# Shaping an antibody against a Pluralibacter copper-binding protein

The target was a copper-binding protein from Pluralibacter, possibly a single domain of it. Its site centred on a short helix and the flanking loops, beside hydrophobic residues on neighbouring strands.

Target sequence: MTSAHAETSASAQPQPAAAVYRIHGVVKATAPGAVTLAHEAVPELQWPAMTMPFTLASGLTPPPLKVDQAVEADVSLVDGRYVITAIRPRG

Starting antibody Fv: VH: EVQLVESGAEVKKPGSSVKVSCKASGYIPINSNTHWVRQAPGQGLEWMGGIINLLGNPYYAQKFQGRVTITADESTSTAYMELSSLRSEDTAVYYCARYVLLSKTYKVVWGQGTTVTVSS VL: QSALTQPASVSGSLGQSVTISCTGTSSNIGRSGYVSWYQQHPGKAPNLMIYETNRASGVSNRFSGSKSGNTASLTISGLQAEDEADYYCSSWDSSEGIVFGGGTKLTVL

Here is the predicted structure of the unmutated complex.
């Protein structure tokens, strides 16, 4: 196990096992391999509502997403980055 | 085991600023967050804001908009809260709290509290 | 004014049960569902008792939390003298971050 910032120390601490967090939000921008979401608070992560970019997992082929579309995303912490592993329209 | 130690008590004049530190020791999961909560004498708990330590993103309660700055220095495992333009009603105990998500439960570790007294 | 409404005080006799209510809005309790309860003895930092519907590590099964709509409840059964304390609810608000109730003083008779 190593830090997401590639930080290593002689007494390095174990990192938490990857977990999947369900995030509800609205698409604000799309780019190859990335999506920006204005998401609701994520109490499990102690995150307020905010707008931030997420990396799409390697190999993920999301459905077509439109700006301002409501979505639900599965997010995991991978190598110090929050990565979308699944994303779907929210109905 | 995580422990939080806050800086010492402060006596301040109205209009000045105070900066409280919160140093963590022990194992700290990469995805923990630091929150600041204050409590005026005889009053309830009031959330001021927090910081997502991994991302460096601070966020603030609307009430403290423009007066509070929260930062973190991960190299020293220390978070800071600075409150400016102090008034007498800012007299309170200021707590830092570290929310730690473990595999099956939450743990919240609190600092001992920092008393800030604002008087003329 | 606190964003979440709690009674100022409640009381109960040793061995009885009490329930402390916490009422918010559709932007906090009614939306996210993440309600936490803290116990605070005089001169001490608060202590997490309940997060959502789960007891925090080391907390007696005498403490339980529930919610319905915009209202959450903390129930303490088998009251003991050491349960005498102030109790605060909190919730994530969709725009404000963490909001607290005004606190409830529990007296054990």
């Amino acid at each position: 196990m190593t830090s997401a910032h590639a930080e290593t120390s002689a007494s390095a601490q174990p990192q938490p096992a990857a977990a999947v967090y369900r995030i509800h939000g609205v698409v604000k921008a799309t780019a190859p391999g990335a999506v920006t979401l204005a998401h609701e608070a994520v109490p499990e992560l102690q995150w307020p509502a905010m707008t931030m970019p997420f990396t799409l997992a390697s190999g993920l082929t999301p459905p077509p997403l439109k700006v301002d579309q409501a979505v639900e995303a599965d997010v995991s912490l991978v190598d110090g980055r929050y990565v979308i592993t699944a994303i779907r329209p929210r109905g | 085991e995580v422990q939080l130690v806050e800086s010492g008590a402060e006596v301040k004049k109205p209009g000045s600023s105070v900066k409280v530190s919160c140093k963590a020791s022990g194992y700290i999961p990469i995805n923990s967050n630091t929150h600041w909560v204050r409590q005026a004498p005889g009053q309830g708990l009031e959330w001021m804001g927090g910081i997502i330590n991994l991302l460096g993103n601070p966020y603030y309660a609307q009430k403290f908009q423009g007066r509070v700055t929260i930062t973190a220095d991960e190299s020293t495992s220390t978070a800071y809260m600075e409150l400016s333009s102090l008034r007498s009603e800012d007299t309170a105990v200021y707590y830092c709290a570290r929310y730690v998500l473990l595999s099956k439960t939450y743990k919240v570790v609190w600092g001992q509290g920092t008393t800030v007294t604002v008087s003329s | 004014q606190s964003a979440l409404t709690q009674p100022a005080s409640v009381s109960g006799s040793l061995g009885q049960s009490v329930t402390i209510s916490c009422t918010g809005t559709s932007s906090n309790i009614g939306r996210s569902g993440y309600v936490s309860w803290y116990q605070q003895h005089p001169g001490k930092a608060p202590n997490l008792m309940i997060y959502e519907t789960n007891r925090a590590s080391g907390v007696s099964n005498r403490f339980s939390g529930s919610k319905s709509g915009n209202t959450a409840s903390l129930t303490i059964s088998g009251l003991q003298a050491e349960d005498e304390a102030d109790y605060y609810c909190s919730s994530w608000d969709s725009s404000e971050g963490i909001v607290f109730g005004g606190g409830t003083k529990l007296t054990v008779l």

Residues are numbered sequentially along each chain, not by an antibody scheme. All structures and changes in binding were computed predictions, and none was checked by experiment. Each variant was built on the best design so far, called the parent, and compared with it.

## The heavy chain around target Gln46

Swapping heavy Tyr59 to Asn, in CDR-H2, gave a variant far inferior by the score. The tyrosine had rested against target Pro48 and hydrogen-bonded to the backbone of target Gln46. With asparagine, the complex could not be modelled reliably. The small amide probably could not replace the ring's reach or surface, and Tyr59 stayed.

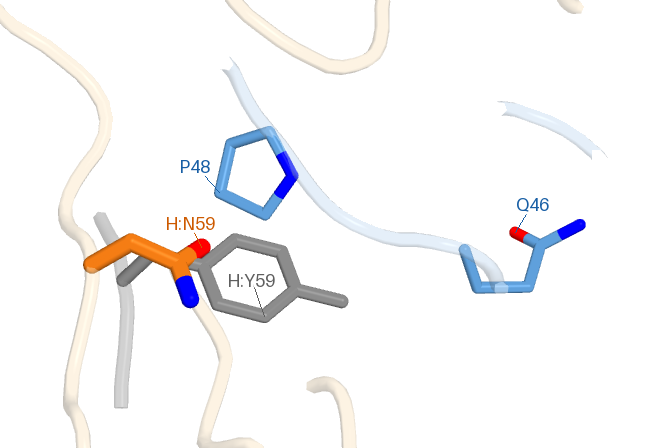
Heavy Tyr59 to Asn, with the old side chain in gray, the new one in orange, and target Gln46 and Pro48 in blue. Each close-up shows one of several predicted models, with close polar atoms joined by dashes; some don't hold up in repeat predictions, and the text doesn't count them.

Heavy Tyr99 to Phe, in CDR-H3, came out about level with the parent. Either ring lay against target Gln46, suggesting that the hydroxyl added little. Elsewhere, heavy Leu54 lost contact with target Leu77. The swap was not kept.

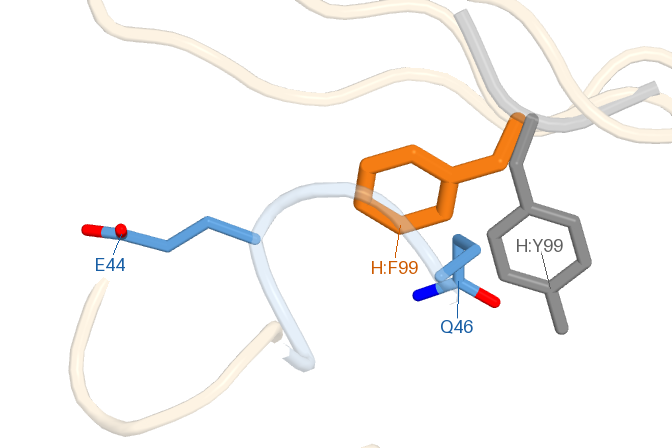
Heavy Tyr99 to Phe near target Glu44 and Gln46, with the parent laid onto the variant's pose.

## The flanks at target Glu40 and Met52

A variant combining heavy Asn57 to Ile in CDR-H2 with light Ser32 to Tyr in CDR-L1 outperformed the parent in silico by a wide margin. Asn57 had made no consistent contact, whereas isoleucine settled against target Met52, a suitably nonpolar partner. Ser32 had only grazed target Pro43, whereas the longer tyrosine covered target Glu40 and Ala41 and hydrogen-bonded to Glu40. Heavy Leu54 came away from target Tyr82. Either swap or both could explain the gain, and both passed into the new parent.

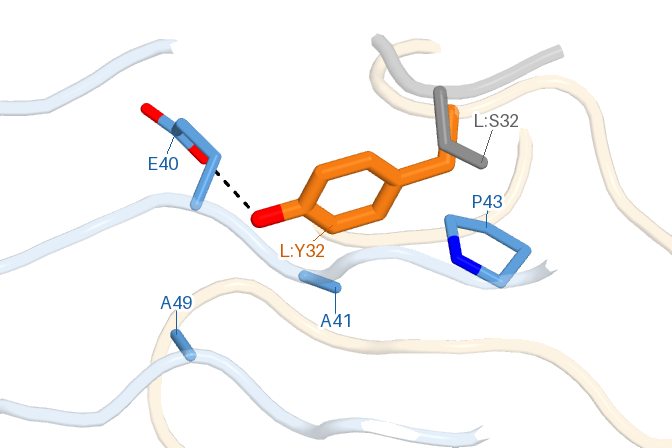
Light Ser32 to Tyr with target Glu40, Ala41, Pro43 and Ala49.

## The CDR3 loops at the centre

On this parent, heavy Tyr99 to Phe made no appreciable difference to the score. Here the tyrosine had both packed against target Gln46 and hydrogen-bonded to it, and phenylalanine kept only the packing. Heavy Asn33 also stopped packing against Gln46, and heavy Tyr106 lost its hydrogen bond to the backbone of target Glu44. These contacts appeared dispensable, but without a gain Tyr99 remained.

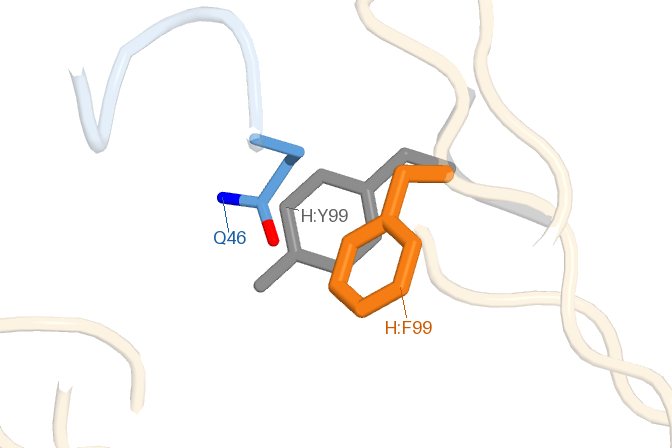
Heavy Tyr99 to Phe beside target Gln46, with the parent superimposed on the variant's pose.

Light Ile98 to Lys, in CDR-L3, was superior by the score. Isoleucine had no lasting contact with the target, while lysine, long and tipped with an amine, hydrogen-bonded to target Gln46. Heavy Tyr106 also moved its hydrogen bond from the target Glu44 backbone to Gln46. Better pairing of this glutamine plausibly outweighed the packing lost between heavy Asn33 and Gln46 and between heavy Ile52 and target Met50. This variant became the parent.

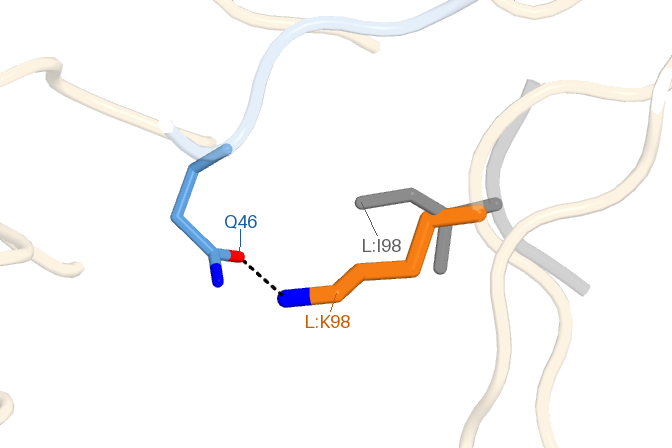
Light Ile98 to Lys beside target Gln46.

With light Lys98 in place, heavy Tyr99 to Phe again roughly matched the parent in silico. Both rings leaned on target Gln46, so the hydroxyl seemed optional in this setting too. The parent was retained.

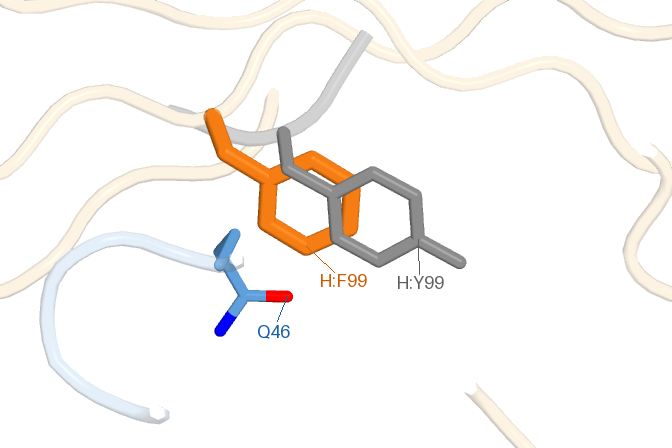
Heavy Tyr99 to Phe with target Gln46.

Heavy Val108 to Phe, in CDR-H3, was neither superior nor inferior by the score. Valine had not engaged the target consistently, and the larger ring merely brushed target Gln46. The antibody shifted: heavy Tyr99 gained a hydrogen bond to the target Glu44 backbone, while heavy Tyr59 lost its bond to the Gln46 backbone. These changes may have cancelled, and the swap was left out.

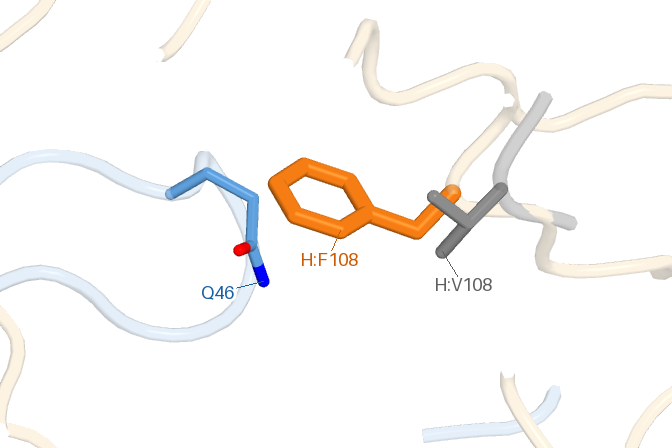
Heavy Val108 to Phe near target Gln46.

## The rim near target Ala49

Together, heavy Pro58 to Ile in CDR-H2 and light Ser94 to Ile in CDR-L3 underperformed in silico. Heavy Ile58 lost the proline's faint contact with target Met50, and light Ile94 only skimmed target Ala49, as serine had. Heavy His35 lost its packing and backbone hydrogen bond at target Gln46, and heavy Ile52 traded target Met52 for Met50. New contacts, of heavy Leu55 with target Trp47 and light Tyr32 with target Pro43, apparently did not compensate. Neither swap could be blamed alone, and both were dropped.

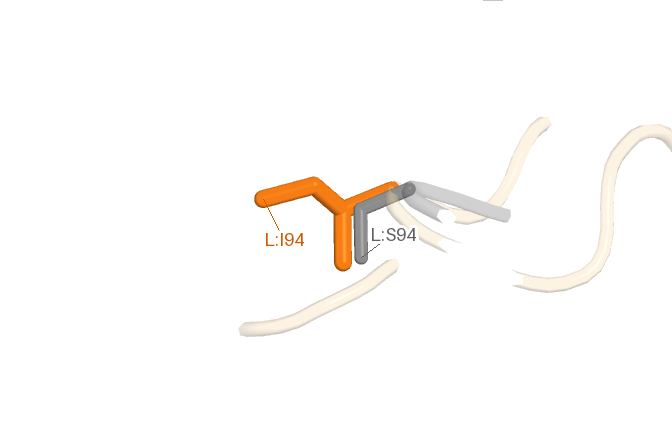
Light Ser94 to Ile, with no target residue near enough to be drawn.

## The short helix and its adjoining loops

The pairing of heavy Asn33 to Tyr in CDR-H1 with light Tyr34 to Met in CDR-L1 was far inferior by the score. Asn33 had hydrogen-bonded to the backbone of target Leu45 and Gln46, and Tyr34 had lain against target Pro43. The variant yielded no dependable model of the complex. A bulky ring may have crowded the target backbone, or flexible methionine may have supported the proline poorly. Neither swap was carried forward.

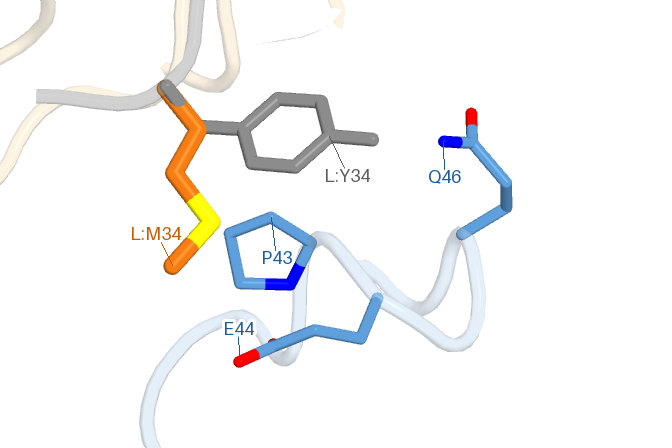
Light Tyr34 to Met near target Pro43, Glu44 and Gln46, with the variant laid onto the parent's pose.

Light Tyr34 to Phe, made alone, performed on a par with the parent in silico. Phenylalanine preserved the contact with target Pro43, consistent with the way aromatic faces fit against proline rings without needing a hydroxyl. Tyr34 stayed.

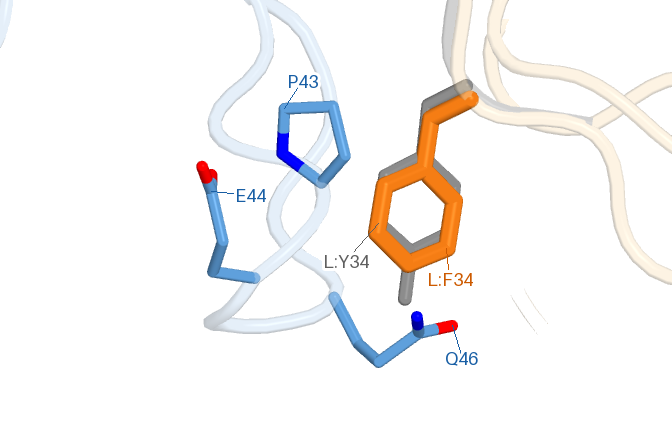
Light Tyr34 to Phe with target Pro43, Glu44 and Gln46.

Heavy Tyr99 to Glu, combined with light Tyr32 to Ser, greatly underperformed in silico. Tyr99 had packed against target Gln46, while Tyr32 had hydrogen-bonded to target Glu40 and the Ala41 backbone and rested on Ala41. The variant could not be placed on the target with confidence. Serine probably lacked the reach, and glutamate may have been repelled by an already acidic site, but the two effects were not separated. The parent stood.

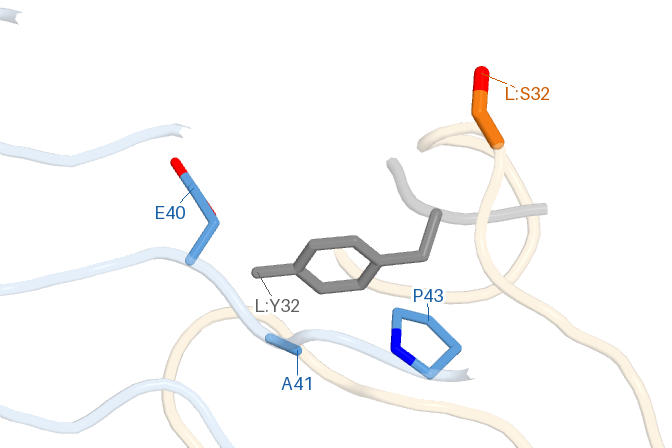
Light Tyr32 to Ser near target Glu40, Ala41 and Pro43, with the variant superimposed on the parent's pose.

Two CDR-L3 swaps, light Trp92 to Val and light Lys98 to Asn, made a variant that was inferior by the score, and by a large margin. The broad indole had spanned target Ala41, Pro43, Gln46, Trp47 and Pro48, whereas valine reached only Ala41. Asparagine scarcely met Gln46, where lysine had formed a hydrogen bond. The antibody shifted, separating heavy Ile30 from target Leu77 and heavy Ile52 from target Met52, and breaking the bond from heavy Asn33 to the Gln46 backbone. Shortening both side chains probably left the centre unsupported, and the pair was discarded.

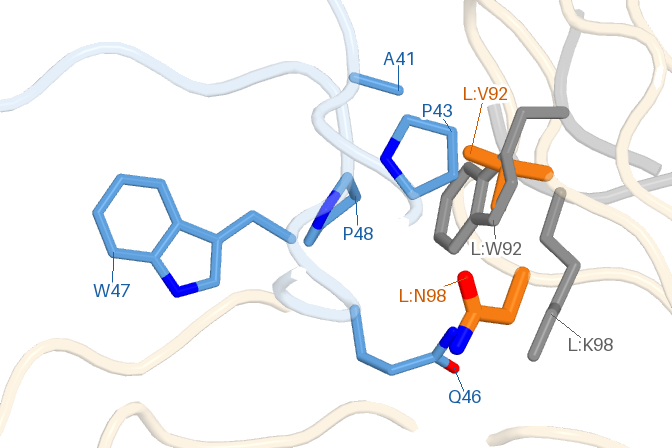
Light Trp92 to Val and light Lys98 to Asn with target Ala41, Pro43, Gln46, Trp47 and Pro48.

With heavy Tyr59 to Leu and light Tyr32 to Arg, the design underperformed heavily in silico. Leucine still met target Pro48 but lost the tyrosine's contact with Met50 and its bond to the Gln46 backbone. Arginine lay against target His24, giving up Glu40 and Ala41 despite a charge complementary to the glutamate. Heavy Ile30, Asn33 and Ile52 lost the same contacts as in the preceding variant, although heavy Leu54 gained target Leu77 and Tyr82. The loss of either ring could have contributed, and both tyrosines were retained.

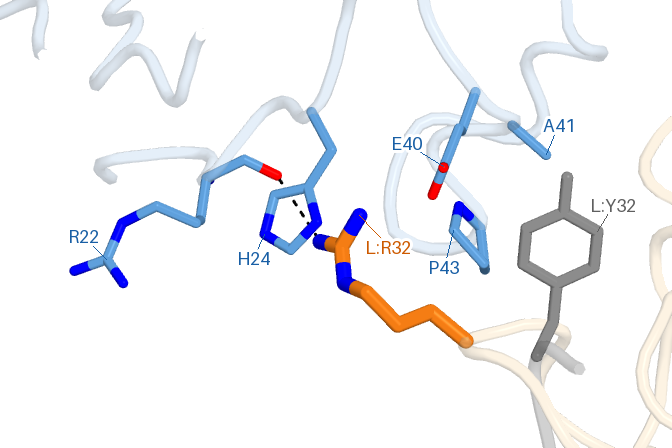
Light Tyr32 to Arg with target Arg22, His24, Glu40, Ala41 and Pro43.

## The heavy chain at target Trp47 and Gln46

Heavy Ile52 to Leu, in CDR-H2, left the score essentially unchanged. Both isomers nestled against target Trp47 and Met52, suggesting that this hydrophobic patch accepted either branching pattern. Heavy Leu54 lost contact with target Gly80, and heavy Tyr59 lost its bond to the target Gln46 backbone, at no evident cost. Ile52 was kept.

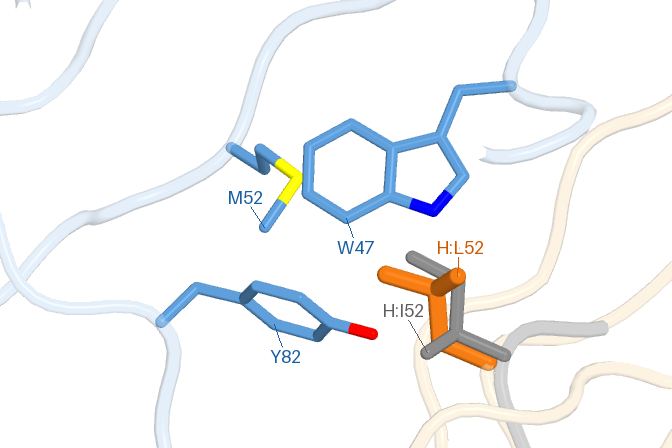
Heavy Ile52 to Leu with target Trp47, Met52 and Tyr82.

The CDR-H3 swap of heavy Tyr106 to His was comparable to the parent by the score. Tyrosine had packed against and hydrogen-bonded to target Gln46, whereas histidine only grazed target Glu44. Heavy Ile30 also parted from target Leu77. The contacts did not explain why these losses were tolerated. The swap was not adopted.

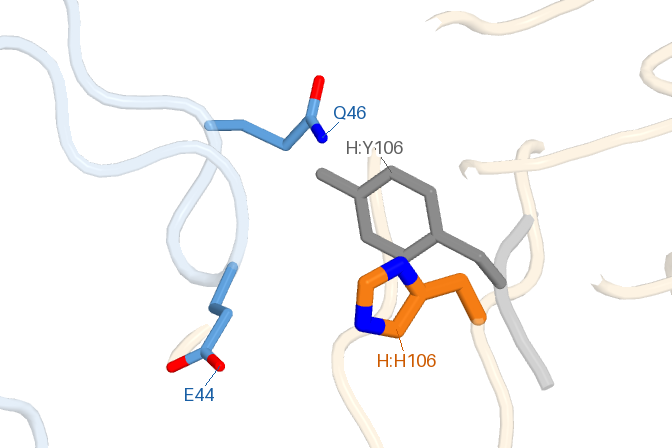
Heavy Tyr106 to His near target Glu44 and Gln46.

## The interface as a whole

The best design carried heavy Asn57 to Ile, light Ser32 to Tyr and light Ile98 to Lys. It was far superior to the start by the score, and its interface was predicted with confidence.

Final sequence: VH: EVQLVESGAEVKKPGSSVKVSCKASGYIPINSNTHWVRQAPGQGLEWMGGIINLLGIPYYAQKFQGRVTITADESTSTAYMELSSLRSEDTAVYYCARYVLLSKTYKVVWGQGTTVTVSS VL: QSALTQPASVSGSLGQSVTISCTGTSSNIGRYGYVSWYQQHPGKAPNLMIYETNRASGVSNRFSGSKSGNTASLTISGLQAEDEADYYCSSWDSSEGKVFGGGTKLTVL

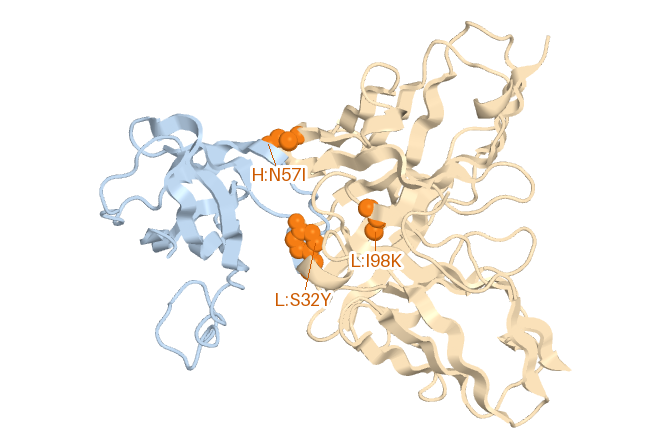
The whole final complex, with the target in pale blue, the antibody in pale orange, and side chains that differ from the start as orange spheres.

The predictions favored a binder that surrounded target Gln46 with polar partners and rings. Light position 98 did better with lysine, a long hydrogen-bond donor, while heavy Asn33 and His35 held the target backbone. Around them, the favored design set aromatic side chains against the target's prolines: heavy Tyr59 on Pro48, light Tyr34 on Pro43 and light Trp92 across both. On the flanks, the predictions favored hydrophobic heavy Ile57 at target Met52 and light Tyr32 at target Glu40 and Ala41, a benefit shown only for the pair.

Phenylalanine at heavy 99, heavy 108 or light 34, leucine at heavy 52 and histidine at heavy 106 were tolerated without gain. The main thing to avoid was replacing an interface ring with a nonaromatic side chain. Every large predicted loss included such a swap, although only heavy Tyr59 to Asn showed it in isolation.